# Designing a minibinder against a family 1 glycosyltransferase

The target is a glycosyltransferase family 1 protein from Actinomycetes, possibly a single domain of it. Its binding site spans helices and adjoining loop residues, mixing hydrophobic side chains with many arginines. All structures and binding effects described here are computed, and none is measured.

Target sequence: MTRRRVLVDLVFYTGTKGGMESYVREVYSRLSADDPELEYVAFASSELAEAGAPWFPGAVVDSGVRGDDRVAWARAELFGVGRAARRLGADLVHCPANFGPLRSRVPVVLTVHDLLAFRHPEYVPGSYSRVLRMMIRAAARRARRILTVSRASRDDIVAHLGVPRERITVTPLAGSTPAGSTPAGSTPAPARRVDQLLAVGNRMPHKGFATLLEALARIEPAERPFLVITGSHGADPLVPAVDRLGLGAHVDLRGWLSGEELERLYAESTALVFPTRFEGFGLPPLEAMARGCPVIVSDIPVMHEVAGEAAVYVDPTDPDAIARAIRSVLDDPLQRERMAREGLARAAGYSWERTAQSTRAAILTALAG

The starting binder has 66 residues and three helices: RREEIRRLYEDFRRAFREAFRRGKVEGDYDEEDVDDILDDLDDLLDEFDEEEVDLLFKFLEKILFR

Residues numbered up to 66 are the binder's, and all higher numbers here are the target's. Each candidate applies its replacements to the incumbent, the best design so far, and is compared with it.

## E52->H/I63->V

What does E52->H/I63->V do in the third helix? It is predicted to weaken binding, so the starting design stays. H52 hydrogen-bonds to target R130, but L55 loses contact with that arginine. The shorter V63 keeps its backbone hydrogen bond to R75 and no longer reaches V71. Lost packing may outweigh the new polar contact.

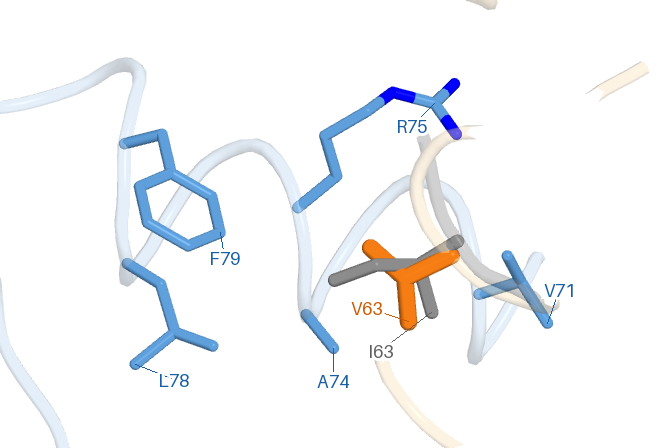
I63->V beside target V71, R75 and F79, with the old side chain gray, the new one orange and target residues blue. Here and below, any dashes link polar atoms that lie close in one sampled model; the text follows the consensus of the predictions, so the two can differ.

## R1->S/Y29->F

How does R1->S/Y29->F fare? This candidate is predicted to strengthen binding and becomes the incumbent. Position 1 has no lasting target contact either way. In the loop, Y29 lies against target R83, whereas F29 also meets F79. Removing the hydroxyl plausibly suits this nonpolar neighbor, though neither replacement is tested alone.

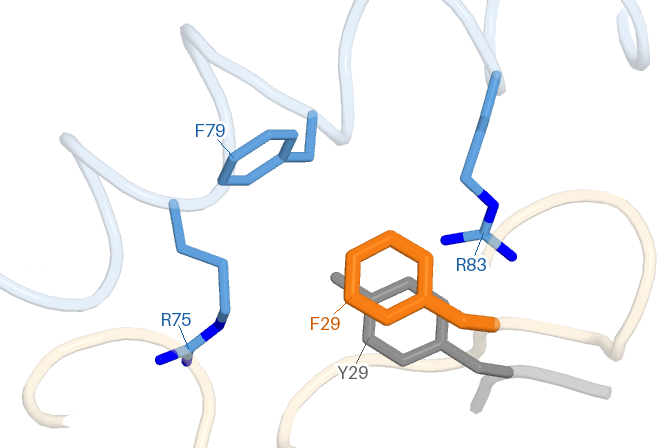
Y29->F with target R75, F79 and R83.

## D43->E/L55->D

Does D43->E/L55->D help? Predicted binding weakens, and the incumbent stands. Position 43, in the second helix, only grazes target R142 with either acid. D55 trades leucine's packing against R130 for a salt bridge, but E52 loses its own bridge there and F48 leaves M135. The new charge seems to displace an interaction more than add one.

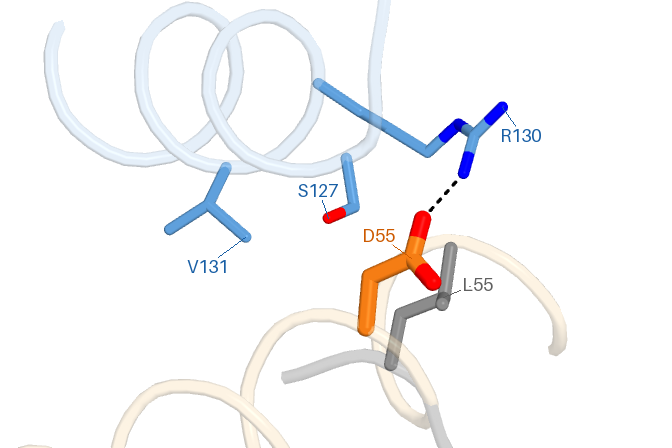
L55->D with target S127, R130 and V131.

## F29->Q/K62->N

What follows from F29->Q/K62->N? Binding is predicted to weaken sharply, and the candidate is dropped. No reliable bound arrangement emerges, so its contacts cannot be read. K62 only brushes target V71 in the incumbent, which makes losing the F29 ring beside F79 and R83 the likelier cause.

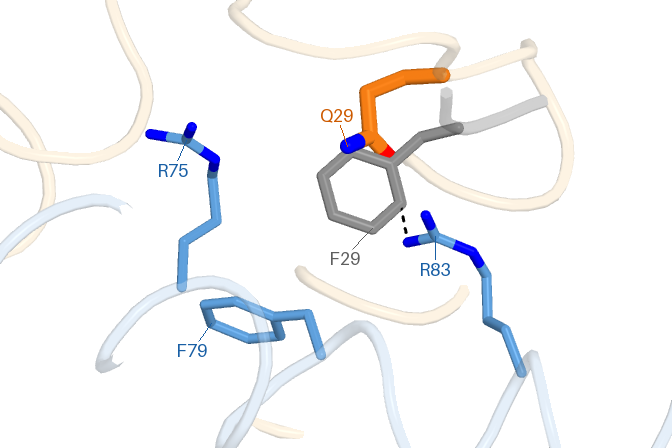
F29->Q with target R75, F79 and R83.

## D33->Q/L41->E

Can the second helix take D33->Q/L41->E? The pair is predicted to weaken binding greatly and is discarded, again without a trustworthy placement on the target. Glutamine lacks the charge that D33 uses to bridge target R83 and R86. L41 has no persistent target contact, but a charge there could disturb the binder's own packing.

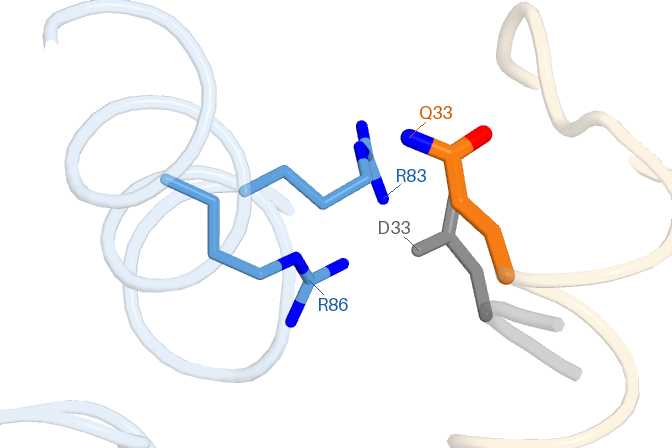
D33->Q with target R83 and R86.

## E26->F/D40->K

Where does E26->F/D40->K lead? It leads to much weaker predicted binding, leaving the incumbent in place. Loop position 26 rests against target R75 before and after. K40 hydrogen-bonds to the backbone of R103 but forfeits aspartate's salt bridge. Removing acids and adding a positive charge probably suits this arginine-rich surface poorly.

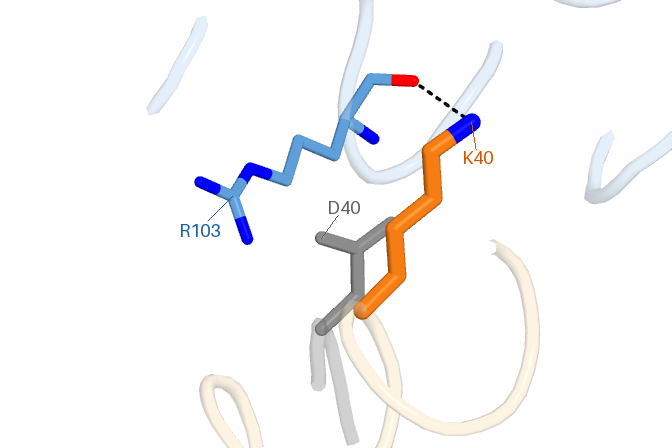
D40->K with target R103.

## D28->G/F65->I

What about D28->G/F65->I, both outside the helices? The candidate is predicted to strengthen binding and takes over as incumbent. G28 retains the backbone hydrogen bond to target R83, and G27 adds another, although E52 loses its bridge to R130. Glycine's flexibility may help the loop settle. Position 65 makes no sustained target contact with either side chain.

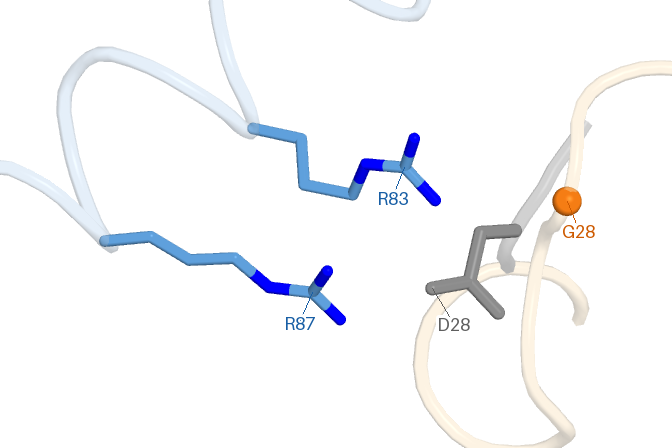
D28->G with target R83 and R87.

## L60->M/L64->Y

How does the third helix respond to L60->M/L64->Y? A large weakening of binding is predicted, so neither replacement is kept. Both positions still meet target F79, and Y64 adds a hydrogen bond to the R75 backbone, yet F29 loses touch with R75. The bulkier tyrosine may crowd this cluster, though methionine could share the responsibility.

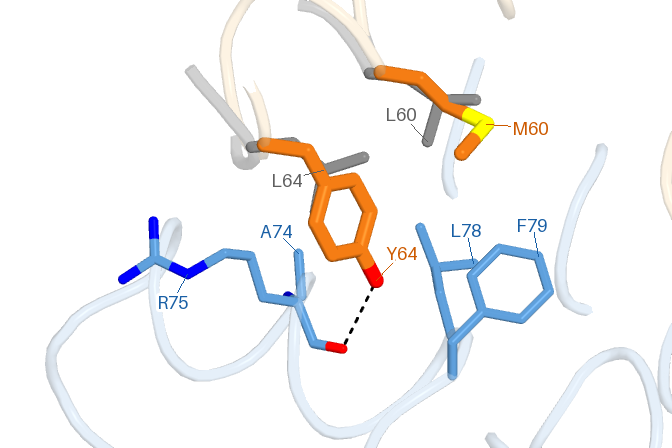
L64->Y and L60->M with target A74, R75, L78 and F79.

## L8->M/L41->V

Does L8->M/L41->V matter? It is predicted to strengthen binding, giving a new incumbent. Position 8, in the first helix, stays off the target, and V41 gives up leucine's marginal contact with F79. Elsewhere, L44 gains target M135 and F59 gains L78, while the G27 hydrogen bond disappears. The benefit looks indirect, perhaps from the helices seating differently.

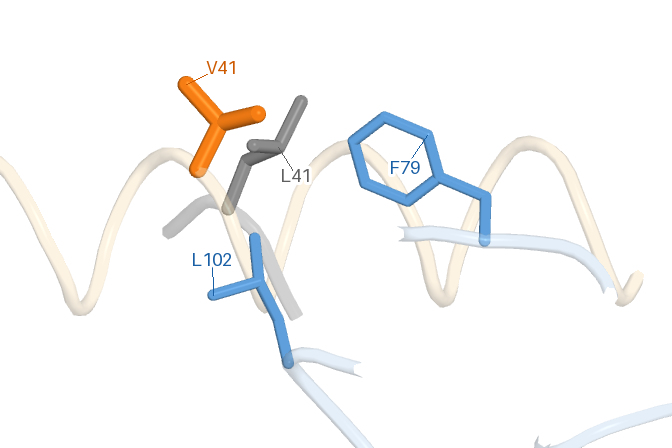
L41->V with target F79 and L102.

## L44->I/L64->A

What is the effect of L44->I/L64->A? Predicted binding weakens substantially, and the incumbent holds. I44 keeps target L102 and M135 and adds R142. A64, however, loses F79 and scarcely reaches R75, while F59 leaves L78. A gap where leucine sat is the more obvious explanation.

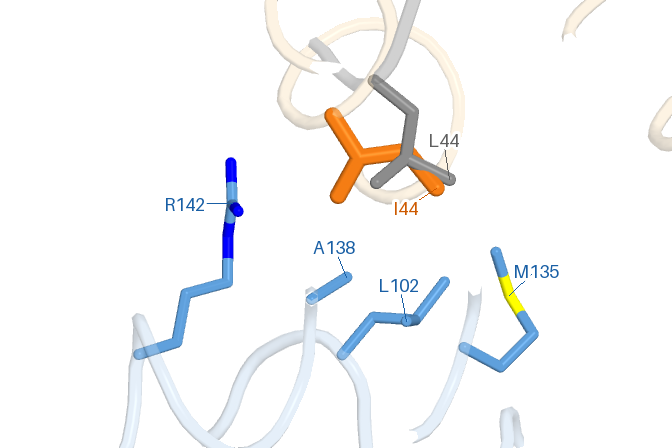
L44->I with target L102, M135, A138 and R142.

## D33->Q/D40->E

What happens with D33->Q/D40->E? Predicted binding is essentially unchanged, and the incumbent remains. Q33 lies against target R83 without the bridges to R83 and R86. The longer E40 moves its salt bridge from R103 to R83, possibly compensating. Since Q33 is tolerated here, suspicion for the earlier D33->Q/L41->E result shifts toward E41.

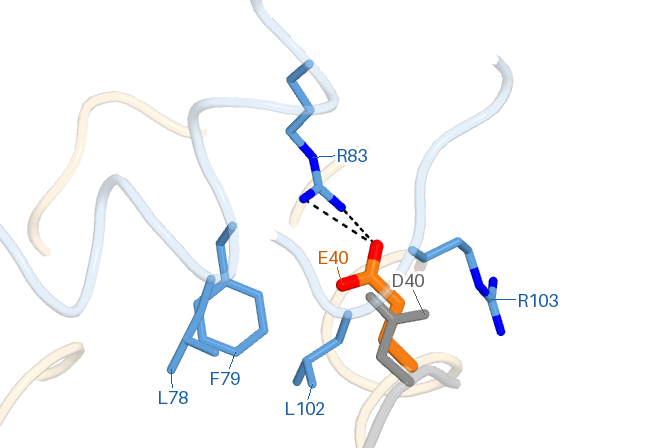
D40->E with target F79, R83, L102 and R103.

## F29->L/E47->D

Is F29->L/E47->D a useful trade? It is predicted to weaken binding markedly and is set aside. D47, in the second helix, preserves the salt bridge to target R142. L29 holds none of phenylalanine's contacts with R75, F79 and R83, suggesting that this position needs a broad ring as well as hydrophobicity.

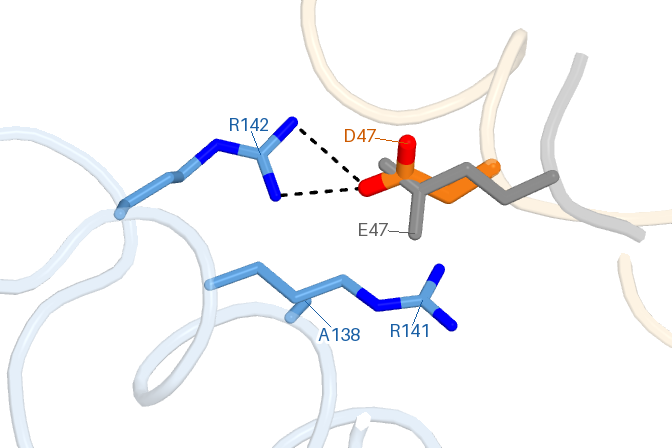
E47->D with target A138, R141 and R142.

## D33->P/F59->V

How is D33->P/F59->V received? The prediction is far weaker binding, so the incumbent continues. P33 leaves the target, though binder E32 takes over the bridges to R83 and R86. V59 barely reaches V131, where phenylalanine spans L78, Y128 and V131. Lost hydrophobic coverage is a likely cause, and proline may also distort the second helix.

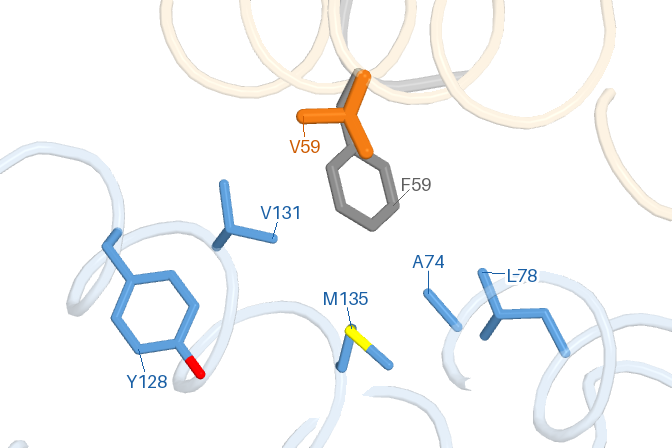
F59->V with target L78, Y128, V131 and M135.

## F48->K/L64->I

What comes of F48->K/L64->I? This candidate is predicted to weaken binding severely and goes no further. In the loop, K48 keeps target M134 but loses M135, and nearby E47 loses its bridge to R142. I64 keeps F79 but loses R75. Lysine probably suits the methionine patch poorly, and isoleucine's different branching may add to the cost.

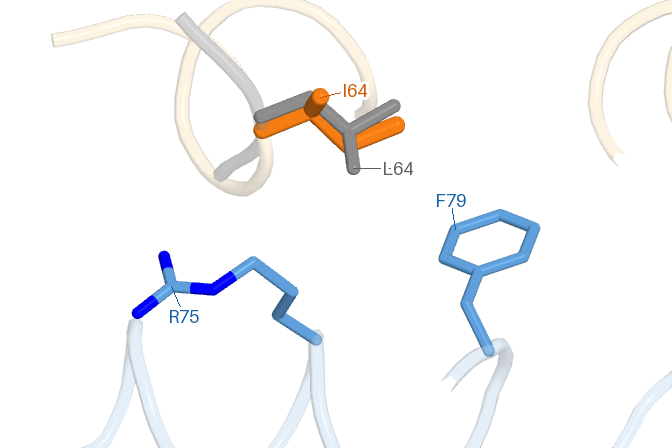
L64->I with target R75 and F79.

## F29->E/D39->Q

Does F29->E/D39->Q suit the nearby arginines? Binding is predicted to weaken considerably, and the candidate is passed over. Q39, in the second helix, makes fuller contact with target R103 than aspartate does. But E29 finds no stable partner, and D33 loses its bridge to R83. A complementary charge apparently cannot stand in for the ring's packing.

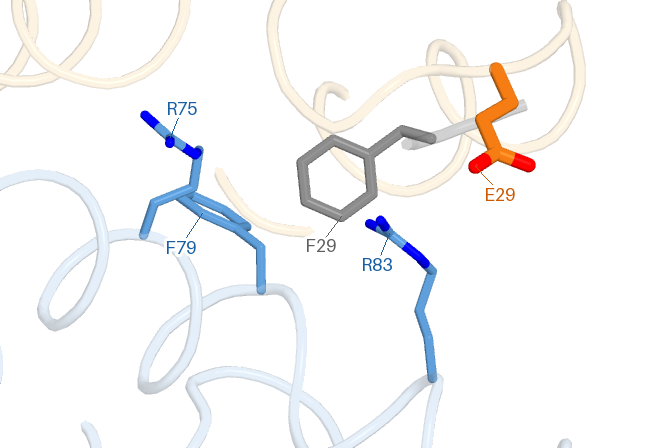
F29->E with target R75, F79 and R83.

## L55->K/I63->V

What does L55->K/I63->V bring? It brings a steep weakening of predicted binding, and the incumbent is retained. K55 leaves target R130 and only skims Y128 and V131, while E51 loses its bridge to R130, perhaps because lysine and arginine repel. V63 keeps its backbone hydrogen bond but sheds the packing against V71, A74 and R75.

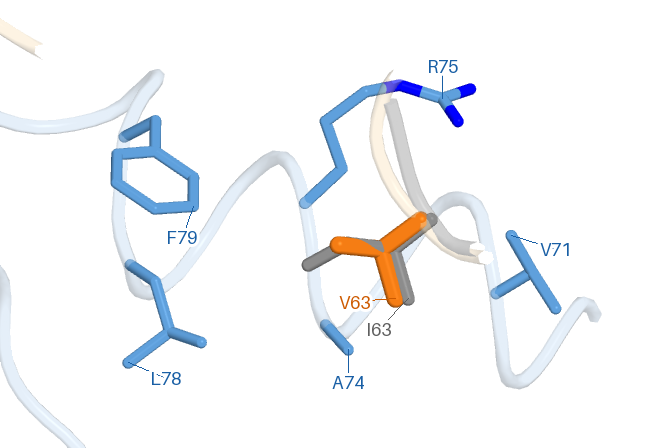
I63->V with target V71, A74, R75 and F79.

## F29->E/D43->L

How does F29->E/D43->L compare? It is predicted to weaken binding heavily and is not adopted. L43 improves on aspartate's glancing contacts, resting against target R103 and making a backbone hydrogen bond to R142. E29 again sits off the target, and the lost ring probably outweighs those gains.

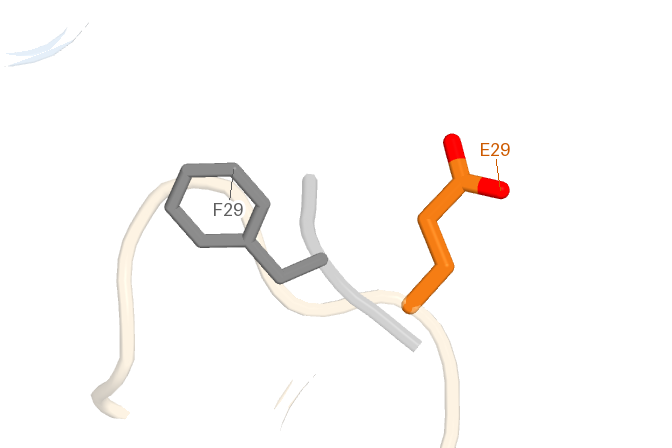
F29->E with the old binder laid onto the new pose, where no target residue is close enough to be drawn.

## The resulting design

The best design carries R1->S/L8->M/D28->G/Y29->F/L41->V/F65->I. It is predicted to bind far more strongly than the start, with a confidently modelled interface.

Its sequence is: SREEIRRMYEDFRRAFREAFRRGKVEGGFDEEDVDDILDDVDDLLDEFDEEEVDLLFKFLEKILIR

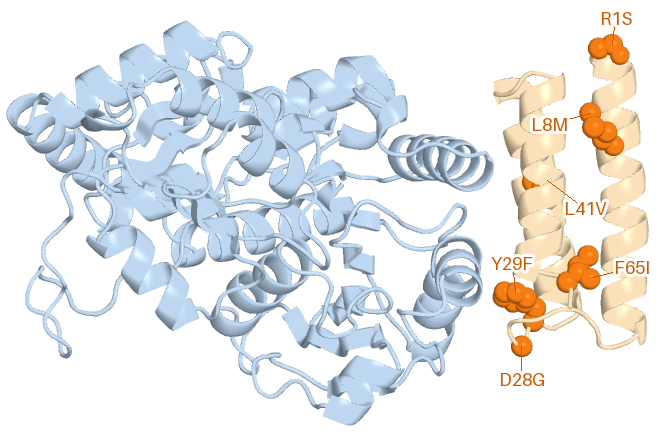
The whole final complex, with the target pale blue, the binder pale orange and side chains that differ from the start as orange spheres.

## What this target wants

The predictions favor hydrophobic side chains of particular shapes, flanked by acids. Because replacements come in pairs, individual preferences remain inferences.

Around target R75, F79 and R83, the favored arrangement is phenylalanine at binder position 29 and leucine at 64, supported by I37 and L60. Binder I63 reaches V71 and A74, F59 covers L78, Y128 and V131, and L44, F48 and L56 gather around M135. Leucine at 55 lies against R130. Flexible glycine at 28 and compact valine at 41 also accompany predicted gains.

Among the acids, binder D33 pairs with target R83 and R86, D40 with R103, E47 with R142, and E51 and E52 with R130. These bridges allow some rearrangement, as D33->Q/D40->E suggests.

The predictions disfavor losing the ring at 29, 48 or 59, shortening I63, or reshaping L64. They also argue against lysine at 40, 48 or 55, an acid at 41 or 55, and proline at 33. Here, a new polar contact seldom appears to repay lost hydrophobic packing.